# Substitutions in a minibinder against a Ruminococcus immunity domain protein

The target is the Immunity MXAN-0049 protein domain-containing protein from Ruminococcus, possibly just one domain of it.

Target sequence: MKYYFLIATDTLGSDFIYLDNDEIPKGVKRAAKQSAFQFVERDLQELLLDDRSGQRIPDFICDPHNNVPLISDKMKLVFDECDIRYLYYQRVKLVRKKDGFSERYWLAIPPRIDCMHMDKSCIDSMWNKATKITIDPEKVGNYDIFKIAGVSNHEIIVTDCLKRAIEKNKADSGLFFVEDPNLN

Starting binder: MLERVYDSIQRLKEGKGSIEDLNILKKFLKYGIGRFSDEQLAKYSPKQIAHIARHFLYEILDILKQ

In silico complex, binder last:
């Protein structure tokens, strides 16, 4: 099984919309970091876009500054067809104050799972950071999108199957897939 | 050293990066992070290299804030 890192092409100064990092509710940041959806605010309806963000509407938003993952309706449909029911999904509206722009997205938090081949992986115990990640497919089972349990790493890992489904359905705006030799 | 990596990321994302900026980021990913080879990095555009580098830079910065 081949695995990839899912990386957003969001940035300050890009033509894509992106979140105002300072206005993200603390519960959302904590839930995204820890895959602990009980911390998402119960009345969450909106997240603020940065006033400097662009006009393009990507399928995937996940700025490494906050690691809050958001997917478009197009990407959500792909996940539905792939039977991906184990993410935390919350319908949210992204709103930019300066011009009143808004767009609906899904907050989509992947689970953290025990997925590393411990004999072939390396963890820096001082920082609890996996410095070499080798995925054990037997531990992954049927998950197609996940994060790593027990480490500080923020990587979102996807299977080749999900990667192909995203690409086939053209739900790949604002993202790309990164090969890491150690994953396989 | 992380400030140089950050500056090179910004320039490359904005389309203002030089070959030196790209070399700084490739060295960061190969030797600083230790998870990439030249062969693998050749698959990505300079902008994509900047986004990969930004991901790992922010992972390090998050750890240092703890």
């Amino acid at each position: 099984m081949k695995y990839y890192f899912l990386i957003a092409t969001d940035t300050l100064g890009s033509d894509f919309i992106y979140l105002d990092n300072d206005e993200i509710p603390k519960g959302v940041k904590r839930a995204a970091k820890q895959s602990a959806f009980q911390f998402v605010e119960r009345d969450l309806q909106e997240l603020l876009l940065d006033d400097r963000s662009g006009q393009r509407i990507p399928d995937f938003i996940c700025d490494p500054h906050n690691n809050v993952p958001l997917i478009s309706d197009k990407m959500k449909l792909v996940f539905d067809e792939c039977d991906i029911r184990y993410l935390y999904y919350q319908r949210v509206k992204l709103v930019r104050k300066k011009d009143g722009f808004s767009e609906r997205y899904w907050l989509a938090i992947p689970p953290r799972i025990d997925c590393m081949h411990m004999d072939k992986s390396c963890i820096d115990s001082m920082w609890n950071k996996a410095t070499k990640i080798t995925i054990d497919p037997e531990k992954v089972g049927n998950y197609d999108i996940f994060k790593i349990a027990g480490v500080s790493n923020h990587e979102i890992i996807v299977t080749d199957c999900l990667k192909r489904a995203i690409e086939k359905n053209k739900a790949d705006s604002g993202l790309f897939f990164v090969e890491d030799p150690n994953l396989n | 050293m992380l400030e140089r990596v950050y500056d090179s990321i910004q320039r490359l994302k904005e389309g203002k990066g030089s070959i030196e900026d790209l070399n700084i980021l490739k060295k960061f990913l190969k030797y600083g992070i230790g998870r990439f080879s030249d062969e693998q990095l050749a698959k990505y555009s300079p902008k994509q290299i900047a986004h990969i580098a930004r991901h790992f830079l922010y992972e390090i910065l998050d750890i240092l804030k703890q």

All structures and binding changes here were predicted by computer, not measured.

## Helix 4 and the loop before it

Design 1, Y31H/H55F, was expected to help. Binder position 31, in helix 2, had no steady target contact as either residue. In helix 4, Phe55 kept the old histidine's packing against target Ile7, His154 and Glu155 and added Pro64, while binder Arg54 traded its own Pro64 contact for a hydrogen bond to target Thr11. A more hydrophobic ring plausibly suited the isoleucine and proline, though the two substitutions were not tested separately. This design became the reference.

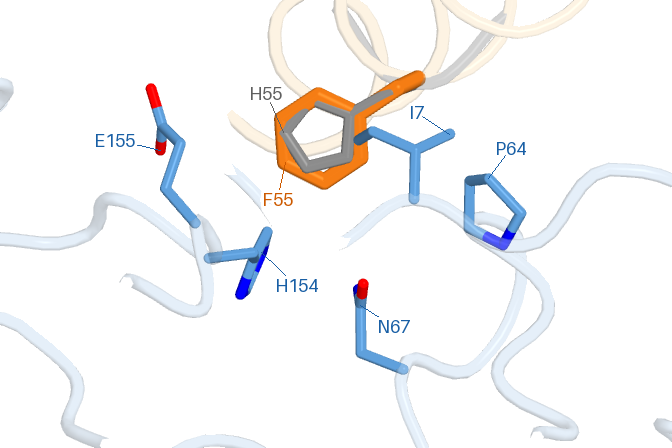
H55F beside target Ile7, Pro64, His154 and Glu155, with the old side chain in gray, the new one in orange and target residues in blue. Throughout, dashed lines are the polar contacts of just the one model drawn; a bond that most other predictions lack is treated as absent in the text.

Design 2 added K13F/Y44M, which was expected to hurt badly. In the reference, Lys13 in binder helix 1 hydrogen-bonded to the backbone of target Thr11. Tyr44, in the loop before helix 4, lay against target Phe176 and Val178 and hydrogen-bonded to the Glu179 backbone. Neither new side chain could make those hydrogen bonds, but without a reliable predicted complex, the cause stayed open.

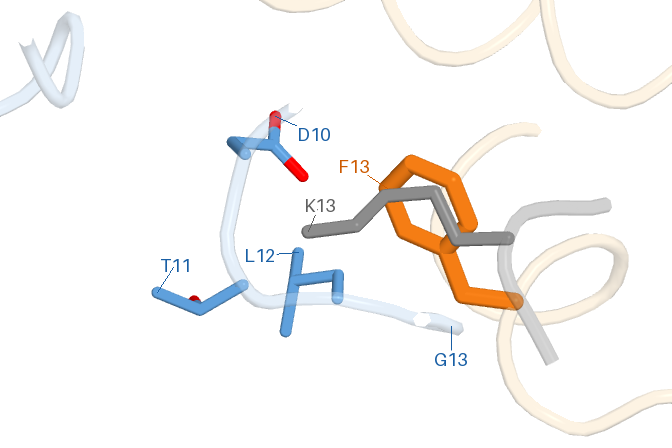
K13F near target Asp10, Thr11, Leu12 and Gly13.

In design 3, R54K was expected to make no real difference. Binder Arg54 had a hydrogen bond to target Thr11 and a salt bridge with Asp63. Lysine lost both and instead leaned on target Leu12 and Pro64, while binder Phe55 lost touch with Pro64. The new packing may have offset the lost polar contacts. The reference kept arginine.

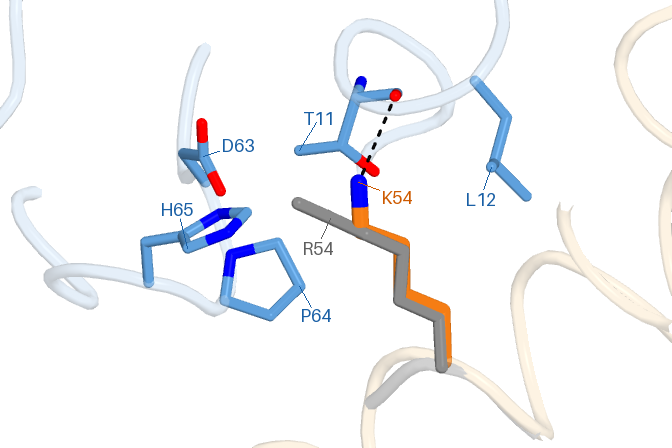
R54K among target Thr11, Leu12, Asp63 and Pro64.

Design 4 carried E59D, a substitution expected to hurt. Glu59, in binder helix 4, formed a salt bridge with target Lys129 and a hydrogen bond to the His154 backbone, despite sitting near the like-charged target Glu155. Aspartate kept the salt bridge and avoided Glu155, but lost the hydrogen bond. Being one carbon shorter, it probably could not reach both partners, so Glu59 stayed.

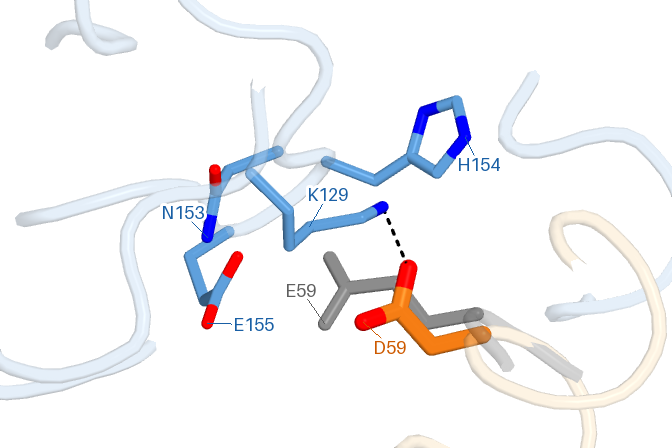
E59D near target Lys129, His154 and Glu155.

With F56I/E59D, design 5 was expected to hurt a great deal. Binder Phe56 had only grazed target Phe5 and Glu155, and isoleucine made no steady contact. Asp59 again held target Lys129 without the His154 hydrogen bond, this time remaining near Glu155. Binder Arg35, in a loop, also lost its packing on target Phe5 and its salt bridge with Glu155. Since E59D alone cost less, F56I apparently added to the damage, perhaps because the ring had helped position Arg35.

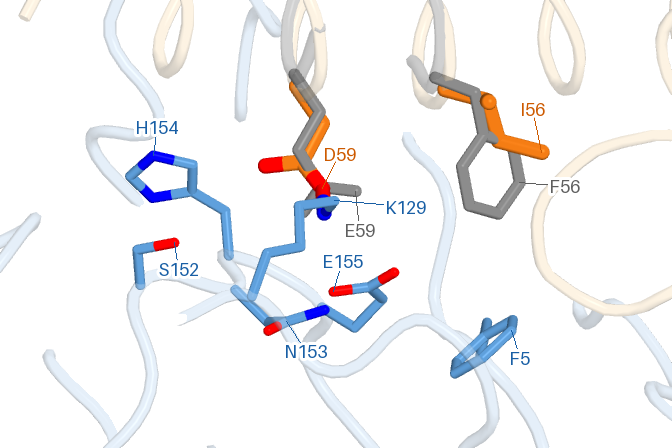
E59D and F56I with target Phe5, Lys129, His154 and Glu155.

## The binder loops and the helix 4 face

Y44L, in design 6, was expected to hurt. Leucine kept none of the tyrosine's contacts with target Phe176, Val178 and Glu179, and neighboring binder Lys43 lost its salt bridge with Glu179. Hydrophobicity alone seemed insufficient here, as a branched side chain may not cover this strand the way a flat ring does. The reference was unchanged.

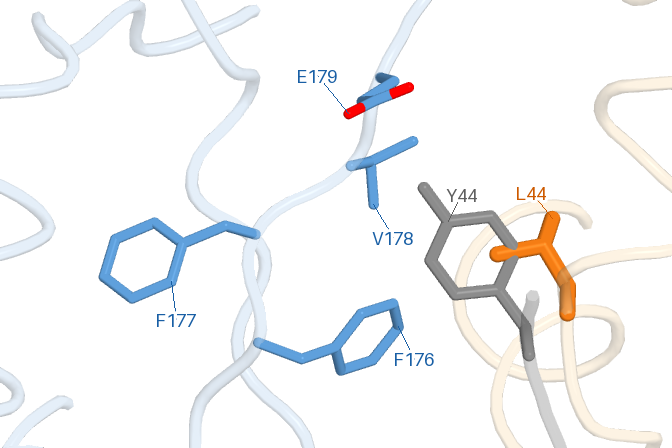
Y44L beside target Phe176, Val178 and Glu179.

Design 7 combined F36I/E59F and was expected to hurt severely. Binder Phe36, in a loop, had rested on target Val178, and Glu59 had engaged Lys129 and His154. No trustworthy binding arrangement emerged. Losing a ring at one site or a charge at the other could each have been responsible.

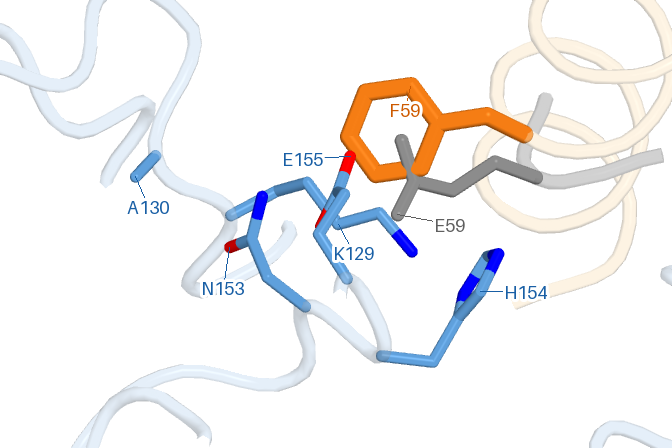
E59F near target Lys129, His154 and Glu155.

For design 8, K43L/Y44D was expected to hurt heavily. It removed the salt bridge from Lys43, in binder helix 3, to target Glu179, along with the ring covering target Phe176 and Val178. An aspartate seems a poor match for a hydrophobic patch bordered by acidic residues, but the predicted complex was too uncertain to show new contacts.

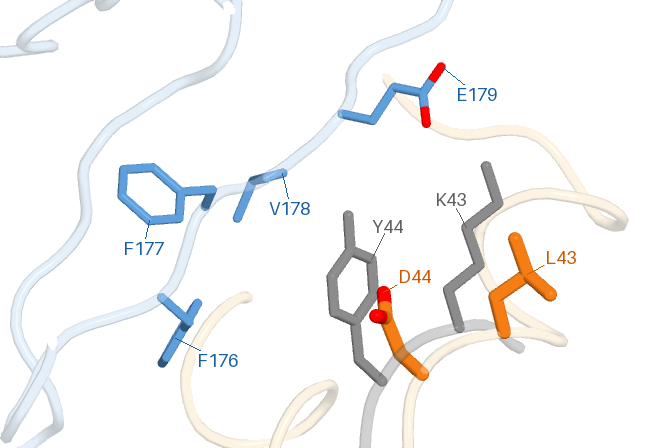
Y44D and K43L next to target Phe176, Val178 and Glu179.

Design 9, F55Y/E59W, was also expected to hurt greatly. It added a hydroxyl to the binder ring that sat against target Ile7 and Pro64, and replaced the acidic partner of target Lys129 with a bulky, neutral indole. Crowding or the lost salt bridge might explain this, though there was no dependable structure to inspect.

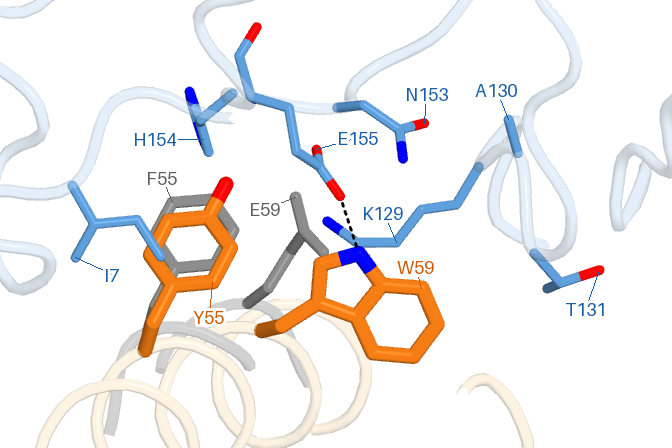
F55Y and E59W with target Ile7, Lys129, His154 and Glu155.

Design 10 tried Y44H, which was expected to leave binding about the same. Histidine still packed against target Phe176 and Val178, although the hydrogen bond to the Glu179 backbone disappeared, as did the one from binder Arg54 to target Thr11. Taken with the leucine result, this suggested that a flat ring mattered more at position 44 than the hydrogen bond. Tyr44 remained in the reference.

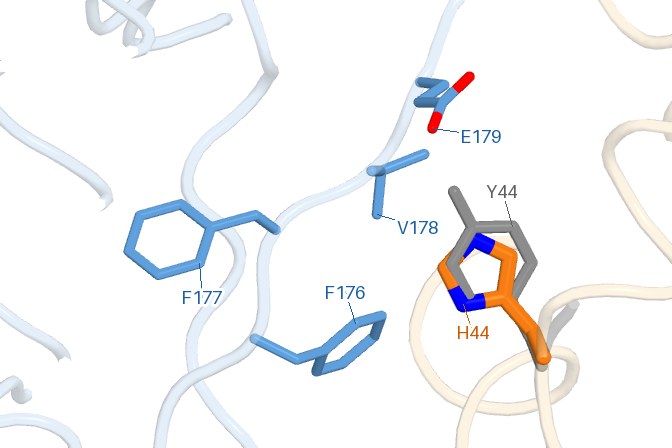
Y44H beside target Phe176, Val178 and Glu179.

F55H/Y58L, in design 11, was expected to hurt sharply, and it left the binder's placement uncertain. In the reference, binder Phe55 and Tyr58 both touched target Pro64, and Tyr58 also lay against His65. The starting binder had docked with His55, which casts some suspicion on Y58L, but that substitution was never tested alone.

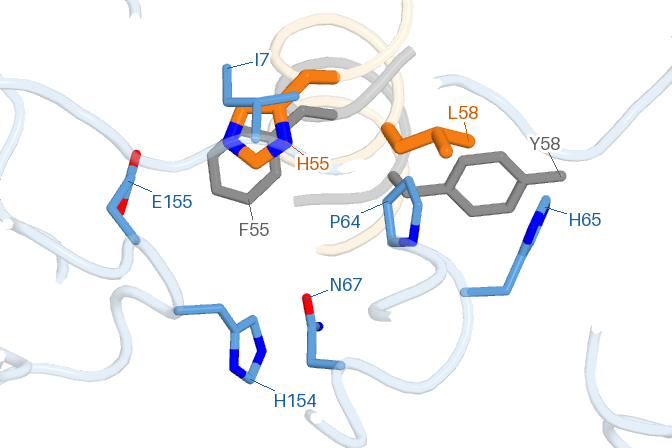
F55H and Y58L near target Ile7, Pro64, His65 and His154.

In design 12, F36A alone was expected to hurt badly. Cutting the binder's ring back to a methyl group removed the bulk that had packed on target Val178, and no credible complex was predicted. For so modest a contact the effect was large, so Phe36 may also have supported the shape of its own loop. Design 1 was still the reference.

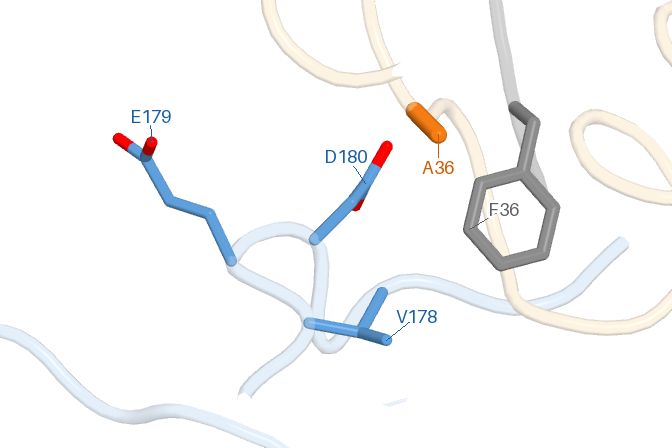
F36A near target Val178, Glu179 and Asp180.

## Helix 1 and positions 56 to 59

Design 13 introduced K13M/F56Y and was expected to help. Binder Met13 packed against target Thr11 where lysine had hydrogen-bonded to its backbone. Tyr56 kept a ring and turned a glancing contact into a hydrogen bond with target Glu155, a natural partner for its hydroxyl. Binder Glu59 gained a further hydrogen bond to target His154, while binder Asp62 lost its links to target Lys33 and His154. Either substitution could have supplied the benefit, and both went into the new reference.

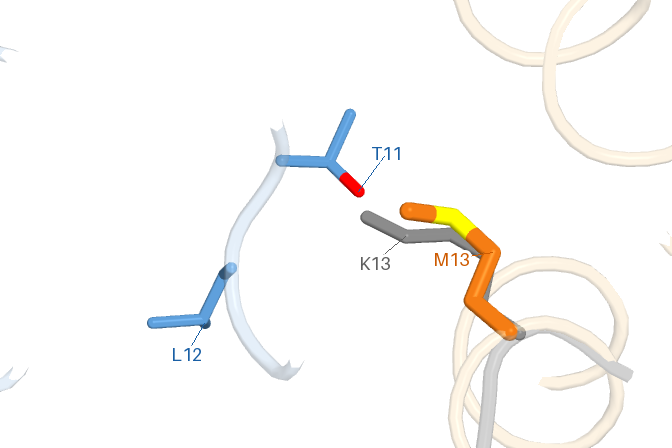
K13M beside target Thr11 and Leu12.

L57Y, in design 14, was expected to help as well. Neither leucine nor tyrosine at this helix 4 position touched the target steadily, so the contacts did not explain the gain. An effect on the binder's own packing was possible. This design took over as the reference.

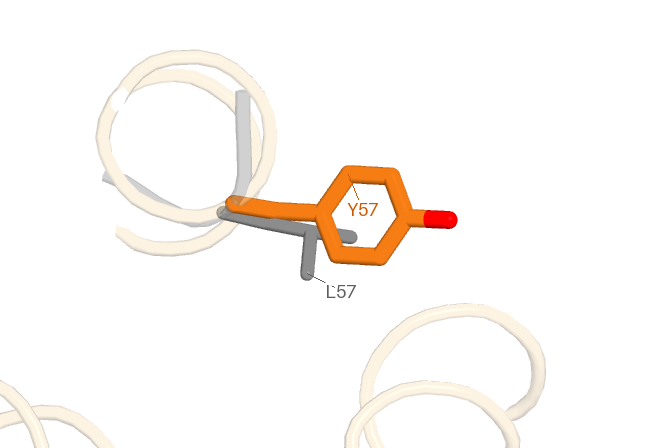
L57Y, with no target residue close enough to be drawn.

Design 15, Y58M/E59K, was expected to hurt a great deal. Binder Met58 kept target His65 but lost Pro64. Lys59 gave up target Lys129 and His154 for a salt bridge with Glu155, and the binder shifted. Some contacts appeared, including a hydrogen bond from binder Tyr56 to target Asp180, but Met13 and Arg54 lost their links to target Thr11, and Tyr44 left Val178. The charge reversal may have pulled the binder out of register, although Y58M could have contributed. Neither was kept.

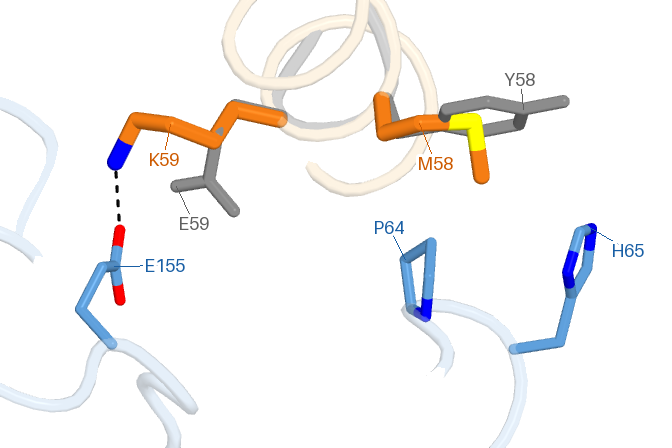
E59K and Y58M near target Pro64, His65 and Glu155, with the old binder laid onto the new pose.

Design 16 made the single substitution E59H, expected to hurt severely. Histidine packed against target Lys129, Asn153 and His154, but formed neither the salt bridge nor the hydrogen bonds that glutamate had. Filling the space apparently could not replace a well-placed carboxylate.

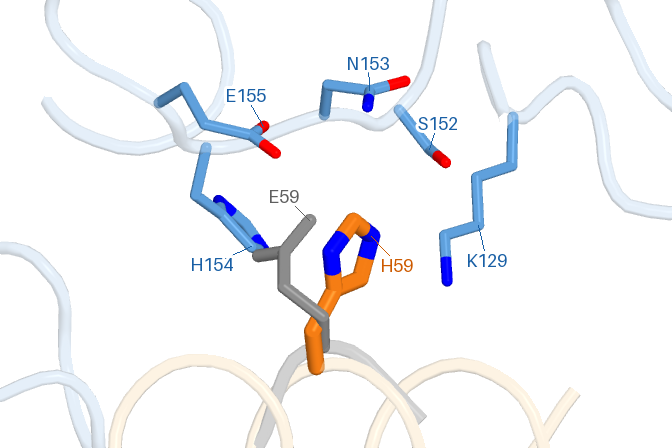
E59H among target Lys129, Asn153, His154 and Glu155.

## The interface as a whole

The best overall was design 14, carrying K13M/Y31H/H55F/F56Y/L57Y. Together these were expected to help greatly relative to the starting binder, and the interface was predicted with confidence.

Final binder: MLERVYDSIQRLMEGKGSIEDLNILKKFLKHGIGRFSDEQLAKYSPKQIAHIARFYYYEILDILKQ

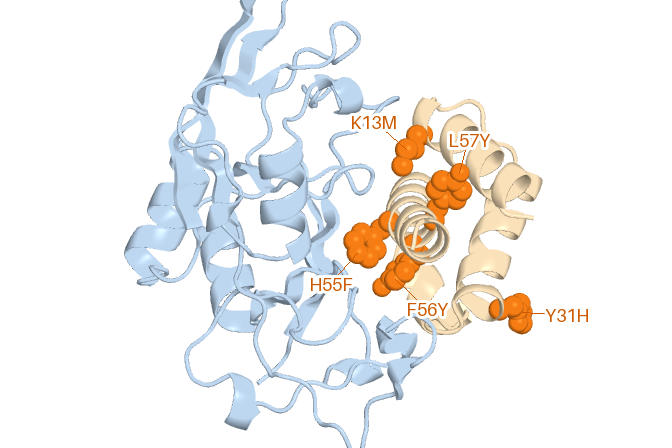
The final complex, with the target in pale blue, the binder in pale orange and the side chains that differ from the start as orange spheres.

The predictions favored glutamate at binder position 59, with the charge to pair with target Lys129 and the reach to hydrogen-bond to His154. They also favored flat rings around target Phe176 and Val178: phenylalanine at binder position 36, and tyrosine or histidine at 44.

Along helix 4, the preferred design had Phe55 against target Ile7 and Pro64, Tyr56 hydrogen-bonded to Glu155, and Tyr58 against Pro64 and His65, with Met13 from helix 1 on Thr11. The evidence for these came only from paired substitutions, and Tyr57 was favored without any steady target contact. Binder Arg35 and Lys43 supplied positive charge for the target's acidic Glu155, Asp180 and Glu179, while position 54 accepted arginine or lysine.

The predictions argued against shortening Glu59 or removing its charge, shrinking Phe36, and replacing the ring at 44 or 56 with a branched aliphatic side chain.